Designing a minibinder against a putative pyridoxamine 5'-phosphate oxidase domain

How does a small helical protein cover a beta sheet that mixes greasy side chains with hydroxyls, charges and exposed backbone? Burying the grease is favorable, but every polar group taken out of water needs a new partner. That is the problem posed by our target, a Chloroflexota bacterium protein containing a putative pyridoxamine 5'-phosphate oxidase domain. All structures and binding outcomes here are computed predictions about the interface, untested by experiment.

The target sequence: MPMILPDEVKDRVNGALDEGFPLVLMAVSADAQPVVSFRGSAQTYGDDALAVWVRGEPSSTLEAITQNPSVAMTYTNMPARKFFIFRGQAAVTTDQQQRDAIWEGQHDLEKSRDMERQGTAVIIRLDSVQGSGVNMTRD

Our first working design, 85 residues long: MSEIYKFVKEESGNPDEKLEALAEIALKALAASRYFDEEEIEEAKKRFPSPSAQELFEALVKLFRKFAFVDTDAEWTLEEIAEQV

In silico complex, binder last:
Amino acid sequence: MPMILPDEVKDRVNGALDEGFPLVLMAVSADAQPVVSFRGSAQTYGDDALAVWVRGEPSSTLEAITQNPSVAMTYTNMPARKFFIFRGQAAVTTDQQQRDAIWEGQHDLEKSRDMERQGTAVIIRLDSVQGSGVNMTRD
Amino acid sequence: MSEIYKFVKEESGNPDEKLEALAEIALKALAASRYFDEEEIEEAKKRFPSPSAQELFEALVKLFRKFAFVDTDAEWTLEEIAEQV
Repeated sequence: MPMILPDEVKDRVNGALDEGFPLVLMAVSADAQPVVSFRGSAQTYGDDALAVWVRGEPSSTLEAITQNPSVAMTYTNMPARKFFIFRGQAAVTTDQQQRDAIWEGQHDLEKSRDMERQGTAVIIRLDSVQGSGVNMTRD
Repeated sequence: MSEIYKFVKEESGNPDEKLEALAEIALKALAASRYFDEEEIEEAKKRFPSPSAQELFEALVKLFRKFAFVDTDAEWTLEEIAEQV
């Protein structure tokens, strides 16, 4: 089956910061150690990917994904009883059209923290999504 | 040395399995950090099968409690997580 995120999953990801529950990103560094981060910028990217905008340098997350692109992300909403674990391959994009789309797709709070768009756009091509009524794996 | 540093060695060498284990711990830690009291956190911790997973859960609960949505781009290395316990 092709990876096509259901509308509910897309709505949950794209609304997470308004709900008060940023997604959490997990990566593995070159020395095989966890790197964990809040990703308030998390958003869907097309039907089969997520994207984040990473502010600040140096970034332990960016260093980790450069060495090992495998990442996981979590959506957590306890009051709604909705939980998802996303797994995928992360890649930095320098394509200006993609960067502009990802910056524009952020919550206004996130935009306000980087009005000069100096951050790094990352696209996470999803391998799987599991949780609250969803179990999808890319062919 | 904290048990947390053993987590990577105690999980399988497969990066995907390590990420799945880490994601489950982080997911549960975030939920617990927002909605559980100390007794509920202790009960949740005991459900993890290894001391390293239990300590990682506890550390992430403490860390996530400190960093509400004010810092929506915060990052932590294993060393910074380990400082919580």

Replacements are always in the binder, and I will flag the target's residues as we go.

Here is the call for Arg34Asn, Asp73Gly and Ile81Glu: predicted binding is far down. No reliable complex emerges, so we reason from the old contacts. In the binder's loop, Asp73 forms salt bridges with target Arg39 and Arg55, which glycine cannot make. On helix 5, glutamate would put a charge against the target's nonpolar Val36.

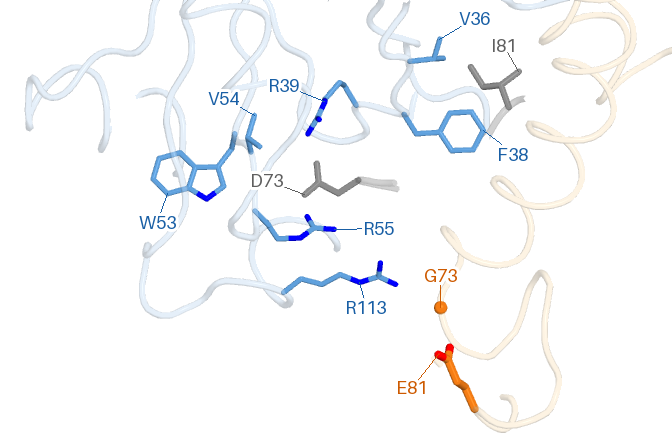
Asp73Gly and Ile81Glu laid onto the earlier pose, with old side chains gray, new ones orange, and target residues including Val36, Arg39 and Arg55 blue. Only one of the repeated predictions is pictured each time, with dashes for its possible hydrogen bonds; some don't hold up in repeat predictions, and the text doesn't count them.

Incorporating Leu27Tyr, Arg34Ala and Ala74Gly is expected to reduce affinity sharply, leaving no convincing pose. Leu27, on helix 2, rests against target Thr74, Phe83 and Ile85, where tyrosine may be too large. Glycine may also loosen the loop where Ala74 pairs with the backbone of target Phe38.

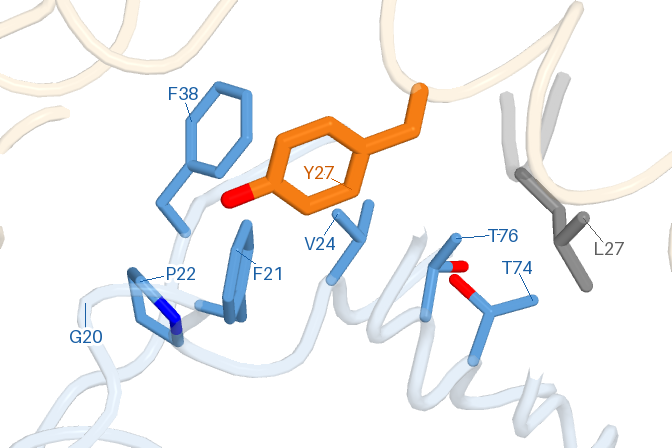
Leu27Tyr, with target Val24, Thr74 and Thr76.

Where Ala26Ile, Val70Asp and Thr72Asn are made, predicted affinity falls steeply. Isoleucine reaches beyond target Met26 to Val24 and Val36. Asn72 keeps the backbone bond to target Gly40 but loses target Leu17 and Glu110, and binder Asp73 loses its bridge to target Arg55. The loop's losses may outweigh the added packing.

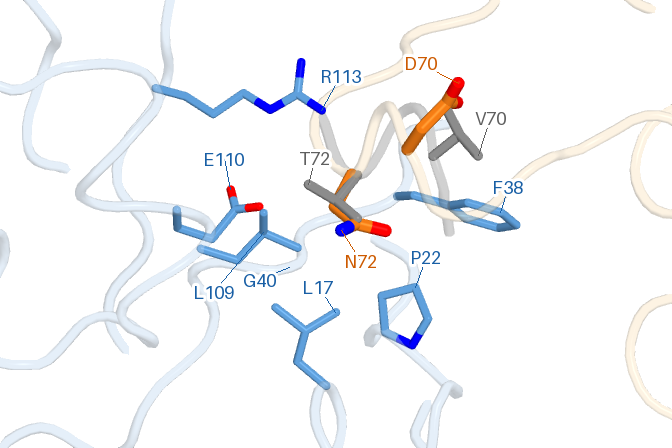
Thr72Asn and Val70Asp, with target Leu17, Glu110 and Arg113.

Let's talk about Arg34Gln, Phe69His and Trp76Phe. Together they help predicted binding, and this mutant becomes the working design. Arg34, on helix 2, only grazes the surface, whereas glutamine settles against target Phe21, Thr76 and Met78, hydrogen bonding to the backbone of the last two. His69 meets target Gly20, and Phe76 preserves the backbone pairing with target Val36, although binder Asp16 loses its bridge to target Arg87. The amide's new bonds are a plausible explanation, but no replacement is tested alone.

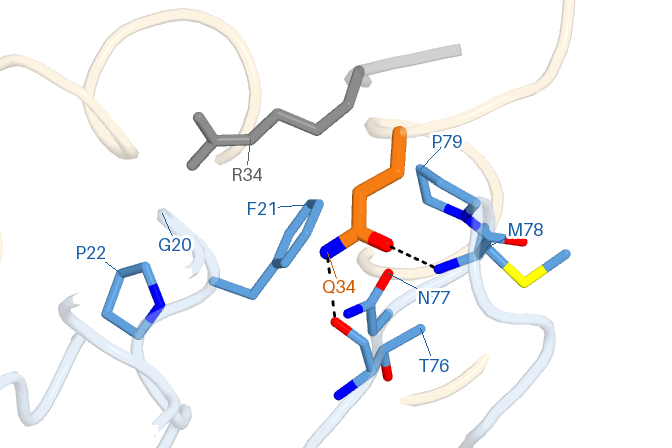
Arg34Gln, with target Phe21, Thr76 and Met78.

My comment on Leu19Glu, Ala26Tyr and Ala68Ile: they seem to hurt modelled binding badly, and no dependable pose remains. Leu19, on helix 2, covers a largely nonpolar patch including target Met26, Val28 and Val71. Burying a carboxylate there is probably costly, and Tyr26 may add crowding.

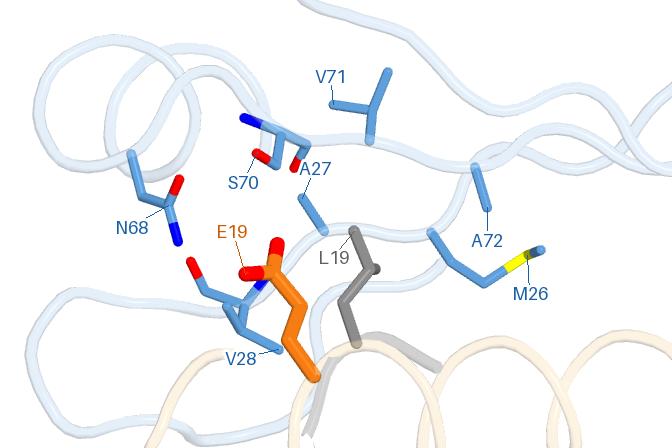
Leu19Glu laid onto the earlier pose, with target Met26, Val28 and Val71.

The call for Ala26Ile with Glu75Arg: predicted binding is far down, and the binder's placement becomes uncertain. In the loop, Glu75 bridges to target Arg39 and hydrogen bonds to target Ser59, Thr61 and the Ser60 backbone. Arginine would bring a positive charge to a site apparently arranged for an anion.

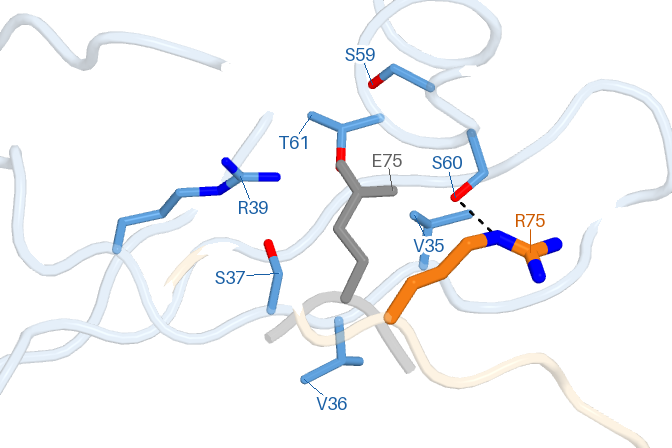
Glu75Arg, with target Arg39, Ser59 and Thr61.

Incorporating Leu60Phe and Asp71Lys is predicted to reduce affinity greatly. On helix 4, Phe60 keeps target Val36 and adds Met26, while Lys71, like the aspartate before it, only skims the target. Neighboring contacts are both gained and lost, and they do not readily explain so large a drop.

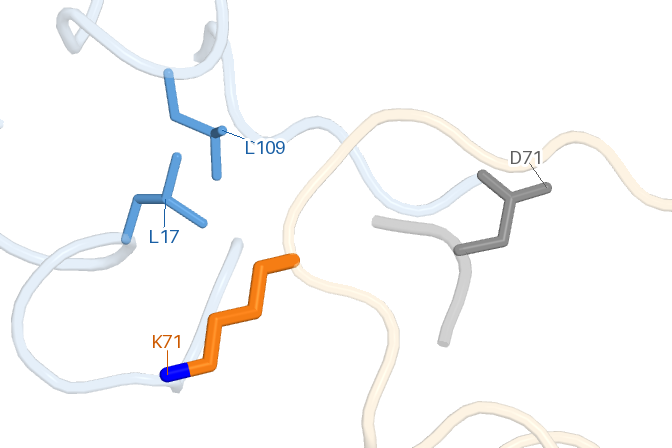
Asp71Lys, with the old binder laid onto the new pose, and target Leu17 and Leu109.

Where Val8Thr and Glu75Gly are made, computed affinity plunges, with no trustworthy complex. Threonine adds polarity where helix 1 meets target Ala32 and Gln33. Glycine removes the whole carboxylate network, suggesting that losing this charge may be costly even without reversing it.

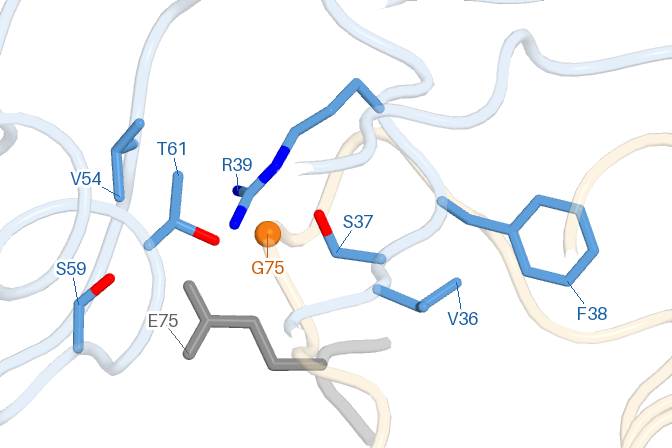
Glu75Gly laid onto the earlier pose, with target Arg39, Ser59 and Thr61.

Let's turn to Tyr5His, Leu27Thr and Leu56Phe. They hardly change predicted binding, so we keep the working design. Thr27 gives up target Phe83 but touches target Ile85 and hydrogen bonds to target Thr74, perhaps an even trade. Position 5 has no lasting contact either way, and Phe56 merely brushes target Pro34.

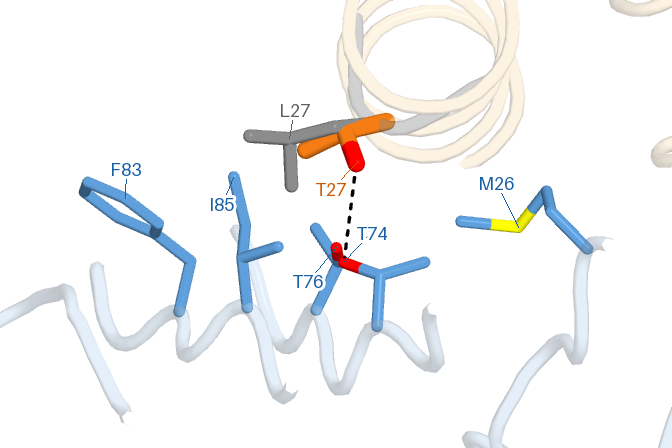
Leu27Thr, with target Thr74, Phe83 and Ile85.

My comment on Leu30Tyr, Ala31Tyr and Glu75Lys: they seem to hurt predicted binding severely. No credible pose is found. Two large rings may overcrowd helix 2, where Leu30 meets target Val24, Phe38 and Thr76 and Ala31 meets target Met78. Lysine would also face the like charge of target Arg39.

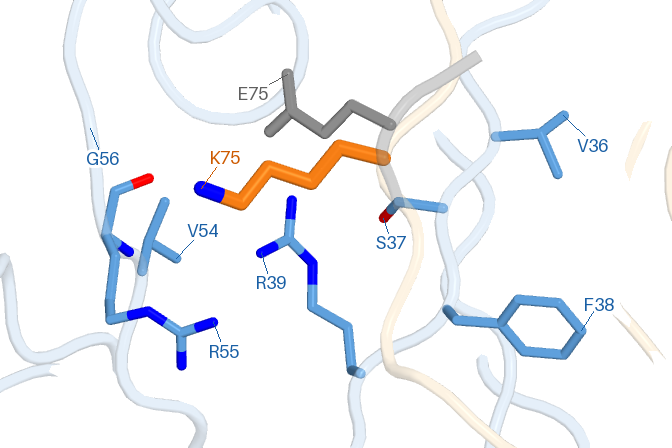
Glu75Lys laid onto the earlier pose, with target Ser37, Arg39 and Arg55.

Here is the call for Leu30Gln with Ile81Met: predicted binding is up, and we carry both forward in the working design. Gln30 gives up target Phe38, stays against target Val24 and Thr76, and adds hydrogen bonds to target Thr74, Thr76 and the Pro22 backbone. Its amide appears to satisfy polar groups that leucine could only cover. Meanwhile, Met81 reaches target Val36, which Ile81 no longer touches steadily. Either replacement, or both, could be responsible.

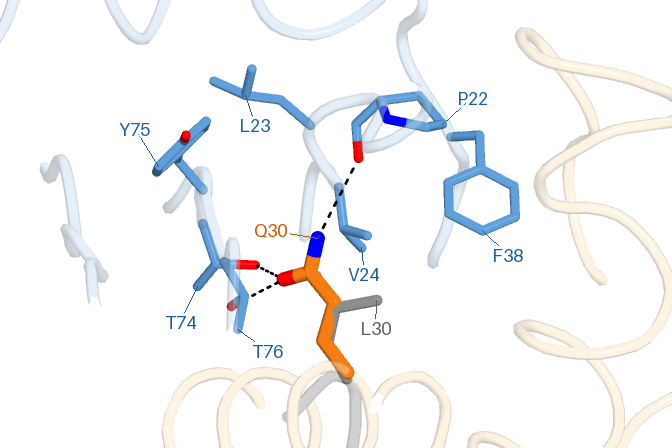
Leu30Gln, with target Pro22, Thr74 and Thr76.

Incorporating Val8Asn, Leu22Trp and Val70Gln is expected to reduce affinity. On helix 2, tryptophan gains target Val28 and Gln33 but loses Val36, while Asn8 bonds to the backbone of target Ala32. Binder Ala26 and Gln34 lose their packing against target Met26 and Met78, respectively, so the large ring may be displacing its helix.

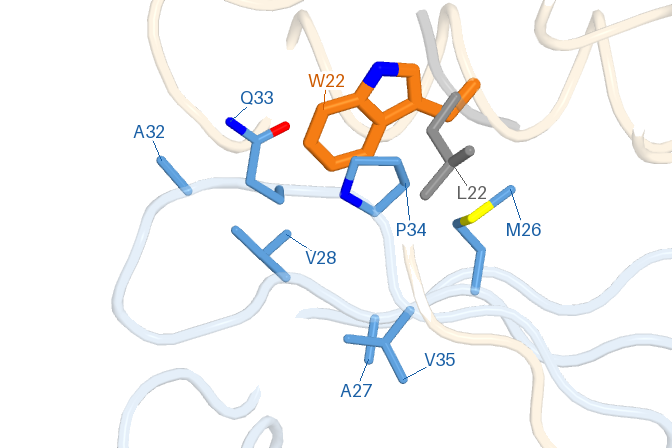
Leu22Trp, with target Met26, Val28 and Pro34.

Where Asp71Asn, Ala74Ser and Met81Phe are made, modelled affinity drops a long way. Ser74 retains the backbone bond to target Phe38, and Phe81 adds target Pro34. The loop does lose packing against target Phe38 and Pro22, but the contacts offer no clear cause.

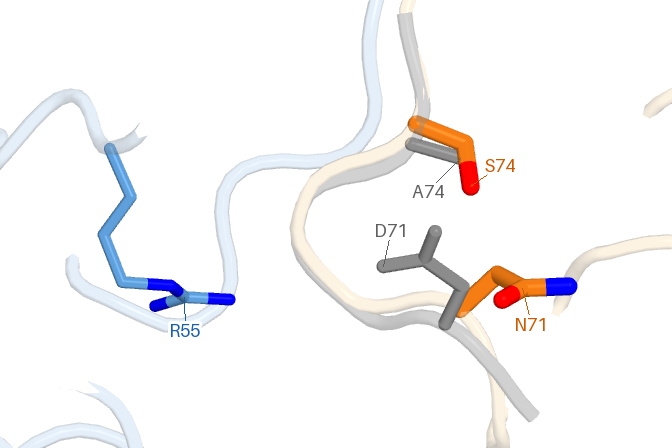
Ala74Ser and Asp71Asn, with target Arg55.

Let's talk about Pro15Lys and Ala68Met. They leave predicted binding about the same and are not kept. Lys15, on helix 2, lies against target Val28 and bonds to the backbone of target Ala30, while Met68 extends from target Phe38 to Phe21. Ordering two flexible side chains may cost what those contacts earn.

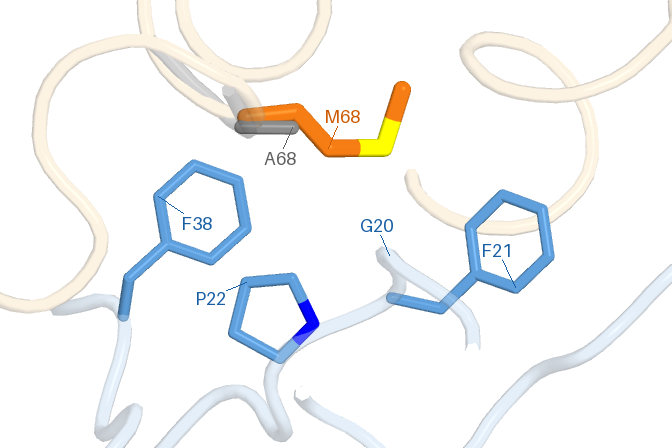
Ala68Met, with target Phe21 and Phe38.

My comment on Ala68Ile, Val70Thr and Thr72Pro: they seem not to matter for computed binding, and the working design stands. Proline forfeits threonine's hydrogen bonds to target Glu110 and Arg113, but its backbone engages target Arg39 as well as Gly40. Unlike the earlier asparagine, it stays against target Leu17. That, with Ile68 reaching target Pro22, may explain the tolerance.

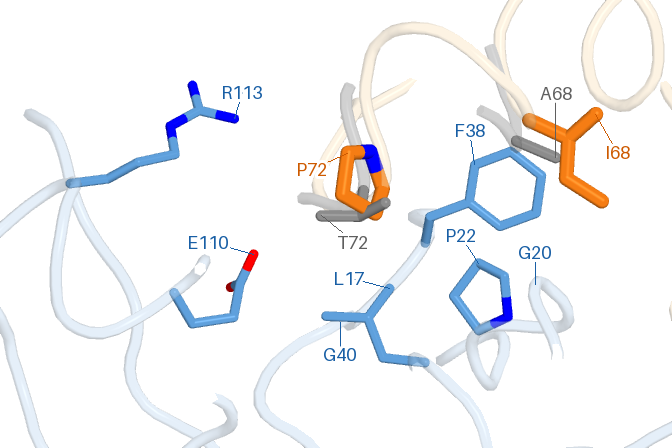
Thr72Pro and Ala68Ile, with target Leu17, Pro22 and Phe38.

The call for Leu60Ala with Glu75Asp: predicted binding is far down, without a reliable pose. Aspartate keeps the charge but is one carbon shorter, perhaps too short to engage target Arg39, Ser59 and Thr61 together. Alanine probably also leaves a gap over target Val36.

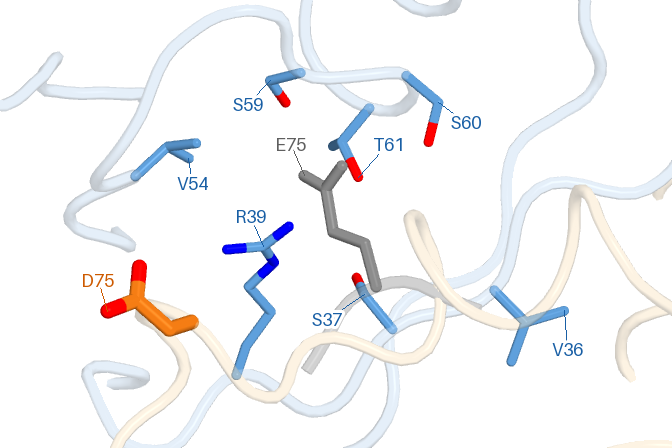
Glu75Asp laid onto the earlier pose, with target Arg39, Ser59 and Thr61.

Incorporating Gln30Val, Gln34Phe and Leu60Val is predicted to cut affinity sharply. Val30 still touches target Thr76, and Phe34 target Phe21, but every hydrogen bond from the two glutamines disappears. This fits a preference for polar partners here, though Val60 also loses hold of target Val36.

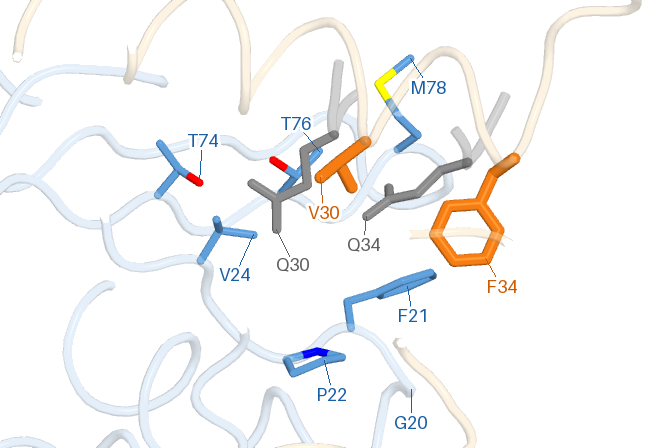
Gln30Val and Gln34Phe, with target Phe21, Thr74 and Thr76.

Where Leu27Gln, Leu63Phe and Phe67Met are made, predicted affinity slips badly. Gln27 leaves target Phe83 and bonds to target Thr76 and the backbone of Tyr75 and Phe84, while binder Gln30 loses its bond to target Pro22. The neighboring amides may compete, or the two helix 4 replacements may disturb packing around target Phe38.

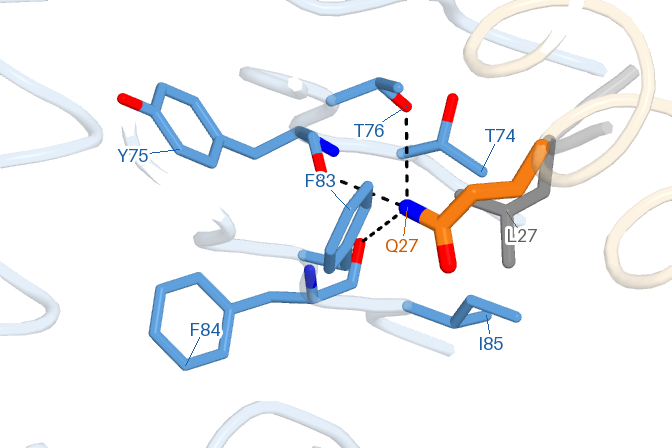
Leu27Gln, with target Thr76, Phe83 and Ile85.

The best design by prediction therefore carries Leu30Gln, Arg34Gln, Phe69His, Trp76Phe and Ile81Met. It improves on the start, and its interface is confidently modelled.

Its sequence: MSEIYKFVKEESGNPDEKLEALAEIALKAQAASQYFDEEEIEEAKKRFPSPSAQELFEALVKLFRKFAHVDTDAEFTLEEMAEQV

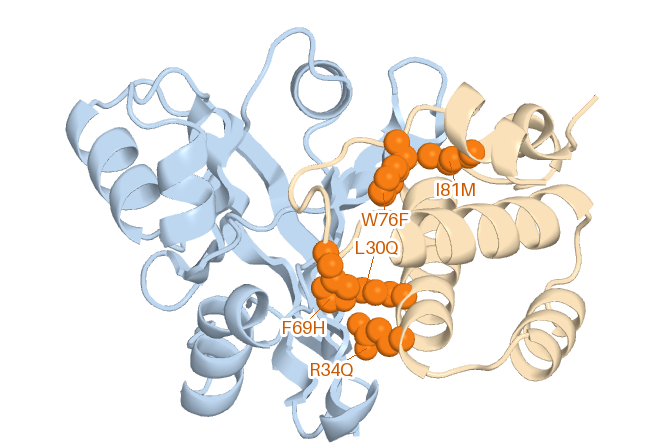
The whole final complex, with the target pale blue, the binder pale orange, and side chains that differ from the start as orange spheres.

So what does this target want? The predictions favor moderately sized nonpolar side chains at binder positions 19, 22, 60 and 81, covering the sheet around target Met26 and Val36. Position 27 suits leucine and tolerates threonine. Farther along helix 2, they favor glutamines at 30 and 34, where the target offers threonine hydroxyls and free backbone groups.

They also favor a loop whose positions 72, 74 and 76 pair with the target's backbone, with an aromatic ring at 76 and acids at 73 and 75 facing target arginines. Every mutant that replaces Glu75 loses a reliable pose, although each carries other replacements too. The predictions argue against glycine in that loop, charges on the greasy patch, and bulky rings along the contact face of helix 2. Above all, they favor preserving the existing hydrogen bond networks over simply adding contacts.